An arginine on one of the target's helices stands out at this site: a binder aspartate pairs with it, binder phenylalanines lie against it, and a binder arginine sits close by. The target is a HEAT repeat domain-containing protein from Gammaproteobacteria, possibly a single domain of it, and the binder is a 73-residue, three-helix minibinder. All structures and binding effects here are computed, not measured.

Target sequence: MNTEELITKANEGSISSKEIKYVYDALKNGSGEAYDFLLILGRANATEYRNIVEQYLHHPEDPMLSRLALQILCRYWGKAKDYIEILCEFIEGVDWDDEEDVRDMALSCASEVFKEKNSTELLKYVYDIFNNPHEDSISRGAAYESLAVLFGIEASKLPQPLHFDLETVVVN

Starting binder sequence: DADKVRIVIGVFTLYLLLSLLKNTDDEKDKKKYKRKINNYIDDVKFFLETQSGEFKEEILEIVKKIQEEMNKQ

Co-folded model of the target and the binder:
Amino acid sequence: MNTEELITKANEGSISSKEIKYVYDALKNGSGEAYDFLLILGRANATEYRNIVEQYLHHPEDPMLSRLALQILCRYWGKAKDYIEILCEFIEGVDWDDEEDVRDMALSCASEVFKEKNSTELLKYVYDIFNNPHEDSISRGAAYESLAVLFGIEASKLPQPLHFDLETVVVN
Amino acid sequence: DADKVRIVIGVFTLYLLLSLLKNTDDEKDKKKYKRKINNYIDDVKFFLETQSGEFKEEILEIVKKIQEEMNKQ
């Protein structure tokens, strides 16, 4: 089967149960295309295979697989409430997440929880990043995004992106 | 609308990342910033699935211009 075709089918909602099982079996057998196969499961809404996705949450050898597993479980499948402890762990930071791709996704995925409820535990971790002037601006921005969702900030009250000149954008 | 808020803030994060990319000579940093830009573009596109009309078209055009500018770096 062609991996690129399967990704397209997953995104369009036309992937079959047999094709999904082929992807799952390939993941289970250690195929070299783990990222693409996880992405196919995620976009296909193949929630019956939740357990194999969870096995990738702590993947020190390739943190991008951990990031994707978190994205699938929390964002694509809407199960963020089941992973609050893992979100807190990744926001606090793990030593193998050296470029912070997992931490950034965890900060973003906090907004999936905050769409539905306030979690006092999760809020503490997110707020500590937002309120720390020693944190880098990308991470503080991700924390702000999730806080904006929690506090119900209206999009119309934010500066509109269309008014910014891309050639002159400067980080302050 | 939580998705719209996340889109607007996500685009500002993309502008920040693009500025960081433009202001570094370190090839390791360039690779990292390009990866993060691609990550955030994917997130914005996901949130755009619930949007329509002029807002969606304008955000997609901004994303396209960000991709073009990233590719020049």

That arginine is target R75. Binder helix 1 runs past target E145 and I138 to the loop around P161. Helix 2 stretches from the acidic target residues E99, D101 and D104 to R75 and Y76, and helix 3 rests on target L162 and L166. Each candidate makes replacements in the template, the best binder so far, and is compared with it.

Summary for G10->K: a predicted improvement. Glycine, in helix 1, has no steady contact with the target. Lysine reaches target E145, packs against it in a salt bridge and hydrogen-bonds to target S108. These gains probably outweigh its closeness to the positive target R75 and the loss of packing between binder R35 and target D101. K10 enters the template.

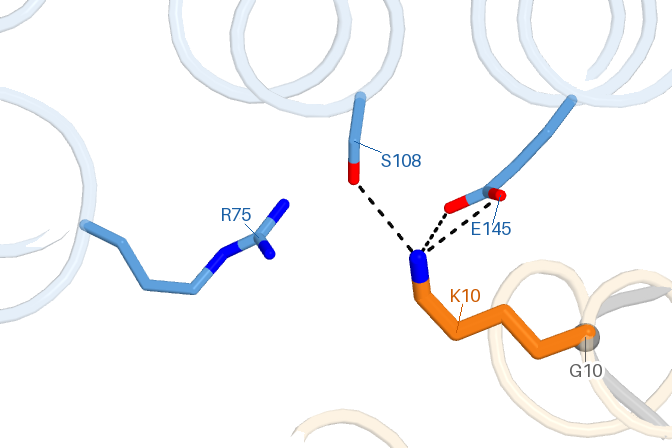
G10->K beside target R75, S108 and E145, with the old residue in gray, the new one in orange and target residues in blue. Here and below, any dashes link polar atoms that lie close in one sampled model; only those that persist from model to model count as bonds in the text.

Annotation for the binder: R6->E is predicted to make it bind the target worse. The helix 1 arginine forms a salt bridge with target E112, though it lies near target R75 and K115. Glutamate keeps the hydrogen bond to target S111 and the packing on E145 and V149, but puts a negative charge beside E112 and E145. That repulsion is the likely cost, and a new salt bridge from binder D3 to target K115 does not make up for it. The template keeps R6.

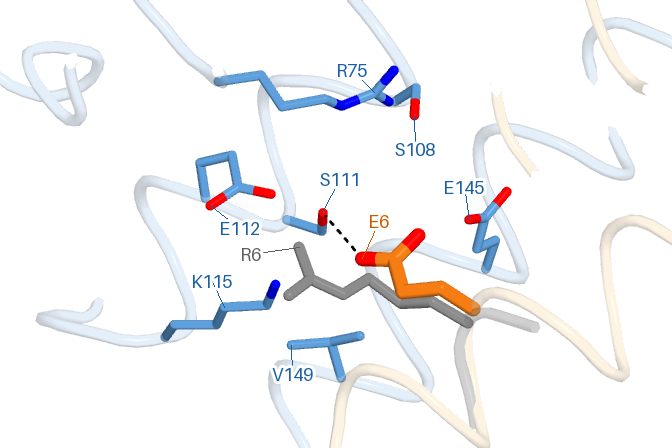
R6->E with target R75, S108, S111, E112, K115, E145 and V149.

It seems from the prediction that the variant with D42->N and D43->E binds the target more strongly than the template. In helix 2, D42 has no steady partner, whereas the neutral amide of N42 hydrogen-bonds to target Q71 and Y76. Binder E43 keeps the aspartate's hydrogen bond to target Q71 and salt bridge with R75, and its longer chain adds packing on target R75 and M105. Either change could account for the gain, and both are carried forward.

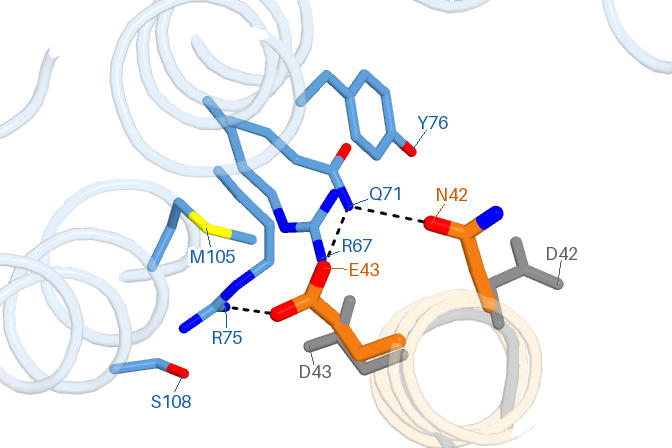
D43->E and D42->N with target R67, Q71, R75, Y76, M105 and S108.

R35->M with E49->Q yields a binder expected to grip the target far less firmly than the template. In helix 2, R35 packs on target M64 and forms salt bridges with E99 and D101, while binder E49 pairs with target R43. Both replacements remove a charge, and the variant has no reliable modelled position on the target. The lost ion pairs are a plausible cause, but this candidate cannot say which matter. Neither replacement is kept.

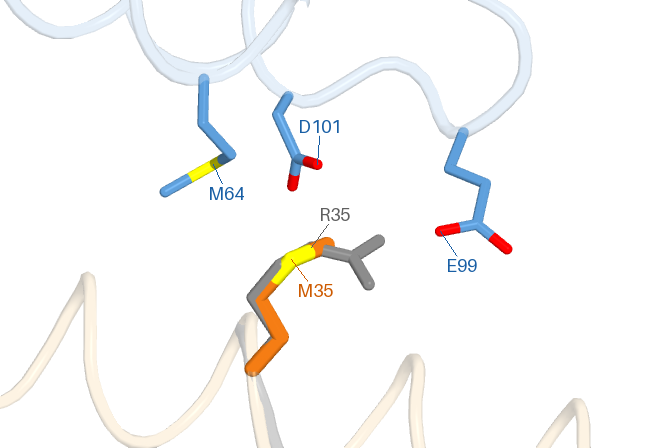
R35->M with target M64, E99 and D101, the variant overlaid on the template's pose.

Modelling I62->L suggests essentially unchanged binding to the target. The helix 3 isoleucine only grazes target P161, and leucine settles against target L162 and L166. One hydrophobic side chain apparently serves about as well as the other here. I62 stays.

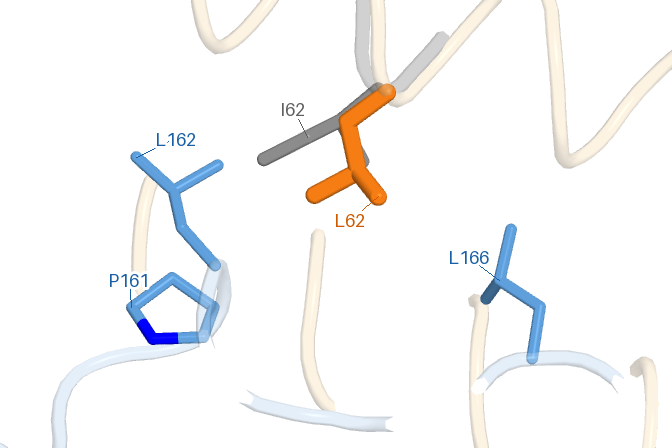
I62->L with target P161, L162 and L166.

V5->Y with N42->Y makes predicted binding much weaker. Binder V5 fits against target E154, A155 and L158, and binder N42 hydrogen-bonds to target Q71 and Y76. With the tyrosines in place, no dependable complex emerges. A large ring may crowd either spot, and the amide's bonds may be missed, but the effects cannot be separated. The template is unchanged.

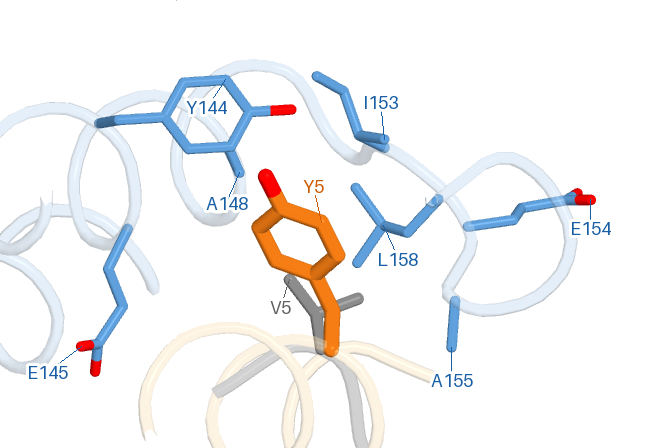
V5->Y overlaid on the template's pose, with target Y144, E145, A148, I153, E154, A155 and L158.

Summary for V11->I: a roughly neutral change in predicted binding. Valine in helix 1 packs against target P161, while the larger isoleucine only brushes it. The extra carbon seems to find nothing useful to fill, and V11 remains.

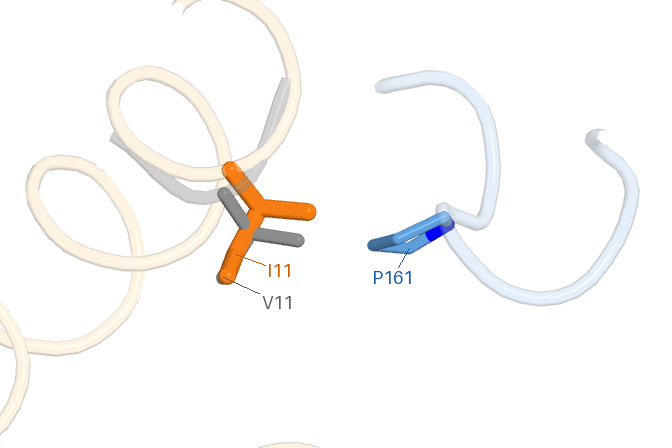
V11->I next to target P161.

Annotation for the binder: K4->E with R35->K is predicted to make it bind the target far worse. Binder K4 is at the edge of the interface, hardly reaching target A155, whereas R35 engages target M64, E99 and D101. The variant cannot be placed with confidence. Suspicion falls on position 35, although the charge reversal at position 4 could contribute. Both replacements are dropped.

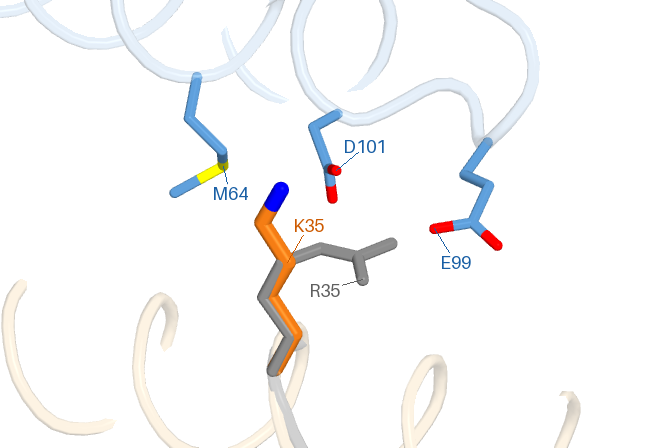
R35->K with target M64, E99 and D101, the variant superimposed on the template's pose.

It seems from the model that the variant with V8->L and R35->K binds the target much less strongly than the template. Binder V8 lies against target L158 and R35 pairs with target E99 and D101, but the variant's placement is too uncertain to read new contacts. It shares R35->K with the previous candidate, so it says little about leucine at position 8. V8 and R35 stay.

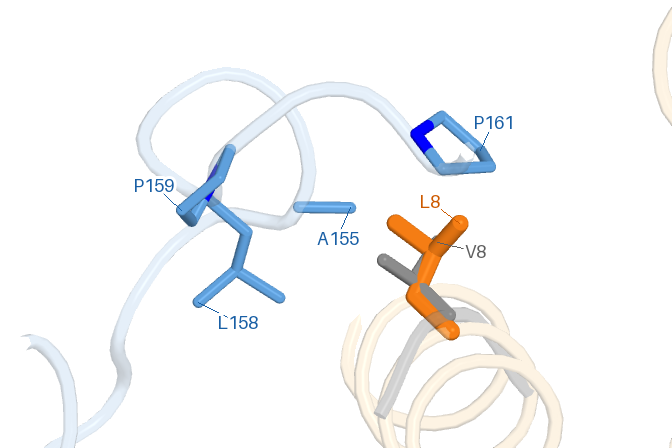
V8->L laid over the template's pose, with target A155, L158, P159 and P161.

R35->L yields a binder predicted to grip the target far less firmly than the template. Leucine might in principle pack on target M64 as arginine does, but it cannot form salt bridges with target E99 and D101, and no convincing binding pose is found. This single replacement is enough for a large loss, and it is discarded.

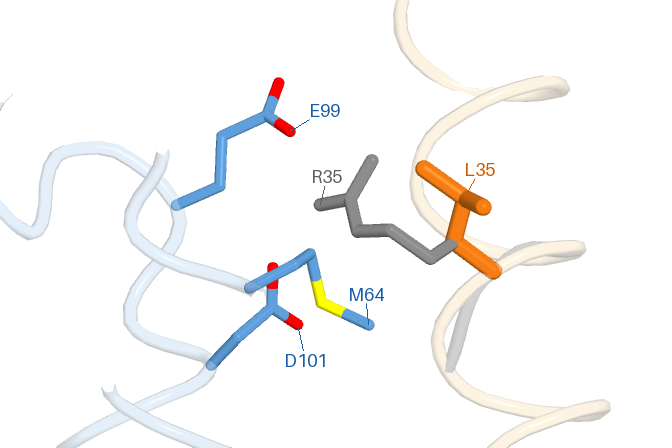
R35->L with target M64, E99 and D101, the variant placed on the template's pose.

Modelling R35->K alone suggests much poorer binding to the target. The binder adopts a different pose, in which lysine has no steady target contact. Positive charge is evidently not enough. Arginine's longer reach and broad guanidinium group probably let it span target E99 and D101 while resting on M64. This replacement could by itself explain the two earlier losses that include it. The template retains R35.

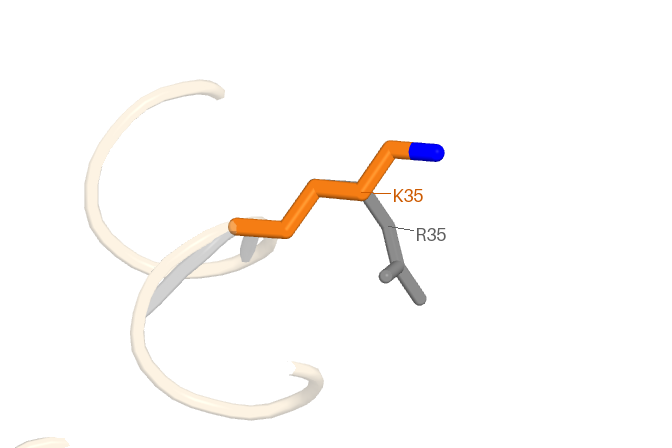
R35->K with the old binder overlaid on the new pose, and no target residue near enough to draw.

R6->I with K36->R makes predicted binding stronger. Binder I6 keeps the packing on target E145 and V149. It gives up arginine's bonds to target S111 and E112, but also its repulsion from R75 and K115, and unlike glutamate it brings no new charge conflict. Binder R36 retains lysine's salt bridges to target D101 and D104 and its hydrogen bond to the E99 backbone, adding a bond to the E100 backbone and packing on both aspartates.

Elsewhere, binder D3 pairs with target K115, binder L20 meets target I138, and binder Y40 leaves I138 to hydrogen-bond with target D104. Binder K32 loses contact with target E99. The credit cannot be divided between the replacements, and both join the template.

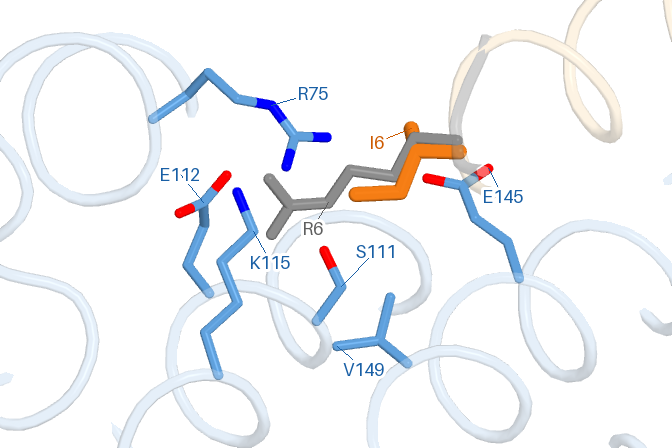
R6->I with target R75, S111, E112, K115, E145 and V149.

Summary for I6->M with R35->E: a large predicted setback. The pose changes, so that binder M6 only skims target E167, away from isoleucine's partners E145 and V149. Binder E35 makes no steady contact. In the template's pose it would face the like charges of target E99 and D101, which, with the loss of arginine, is the likelier cause. Methionine cannot be judged separately, and neither is kept.

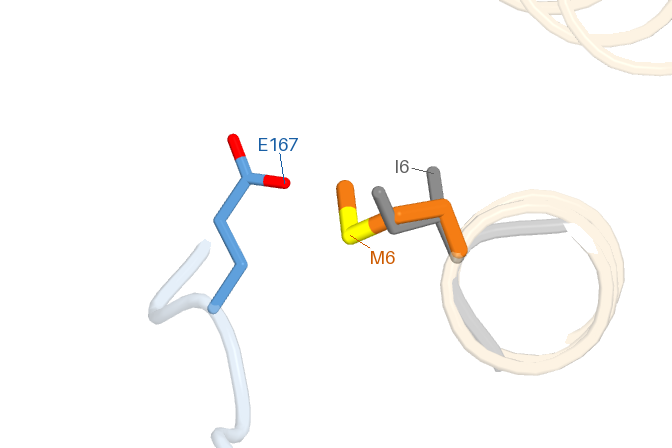
I6->M with target E167, the old binder superimposed on the new pose.

Annotation for the binder: E49->S is predicted to make it bind the target about as well as before. Serine gives up the salt bridge to target R43 and finds no other partner, while binder K4 gains packing on target A155. The bridge appears dispensable, which points to R35->M as the main problem in the earlier pairing with E49->Q. E49 stays in the template.

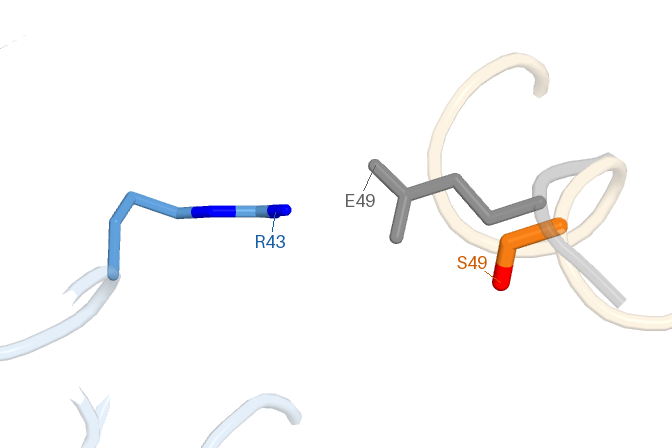
E49->S near target R43.

It seems from the prediction that the F12->T variant binds the target more strongly than the template. Phenylalanine in helix 1 packs on target P159, P161 and F164, and threonine touches only F164. The contacts do not explain the gain, though a smaller side chain may let this target loop sit more comfortably. T12 is carried forward.

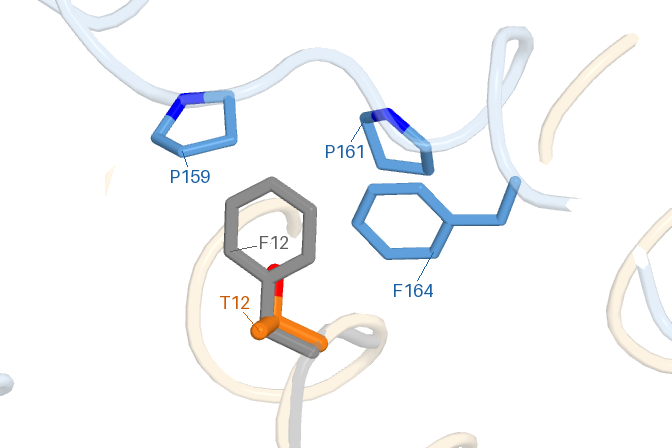
F12->T with target P159, P161 and F164.

R36->N with N42->K yields a binder expected to grip the target less firmly than the template. Short, neutral N36 hardly reaches target D101, losing arginine's salt bridges and its bonds to the target backbone. Binder K42 has no steady contact, so the hydrogen bonds to target Q71 and Y76 go too. Packing also disappears between binder R35 and target M64, and between binder E43 and target M105. Either replacement could be responsible, and neither is adopted.

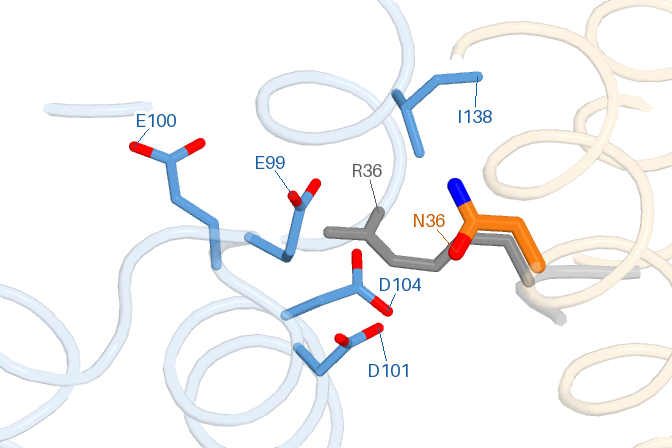
R36->N with target E99, E100, D101, D104 and I138.

The best design overall carries R6->I, G10->K, F12->T, K36->R, D42->N and D43->E. It is predicted to bind far better than the starting binder, with a confidently modelled interface.

Final binder sequence: DADKVIIVIKVTTLYLLLSLLKNTDDEKDKKKYKRRINNYINEVKFFLETQSGEFKEEILEIVKKIQEEMNKQ

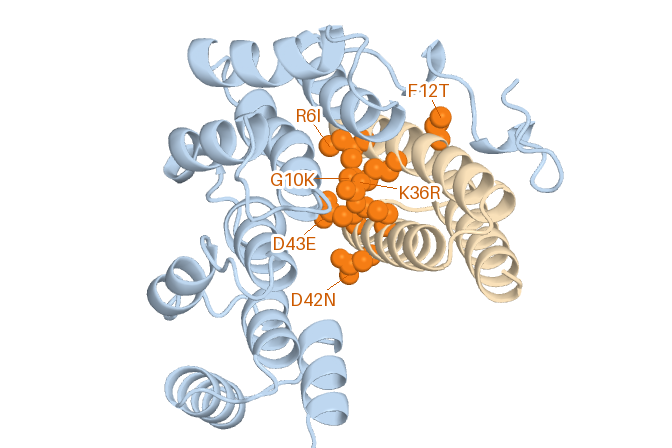
The whole final complex, with the target in pale blue, the binder in pale orange and side chains that differ from the start as orange spheres.

Above all, the predictions favor arginine at binder position 35, facing target M64, E99 and D101. Every candidate without it fares far worse, even with lysine there. Beside it they favor a long, positive side chain at 36 for target D101 and D104, an amide at 42 for target Q71 and Y76, and glutamate at 43 for target R75, although these were only tested in pairs. Binder F46 and F47 also pack around target R75 and were never varied.

On helix 1, the predictions favor lysine at 10 to reach target S108 and E145, and threonine over phenylalanine at 12. Isoleucine suits position 6 against target E145 and V149, at least alongside R36. Binder V5, V8, I9, Y15 and L16 supply further packing, while positions 11, 49 and 62 tolerate the changes tried without gain. The predictions argue against an acid at 6, any replacement tried at 35, tyrosines at 5 and 42 together, and asparagine at 36 combined with lysine at 42.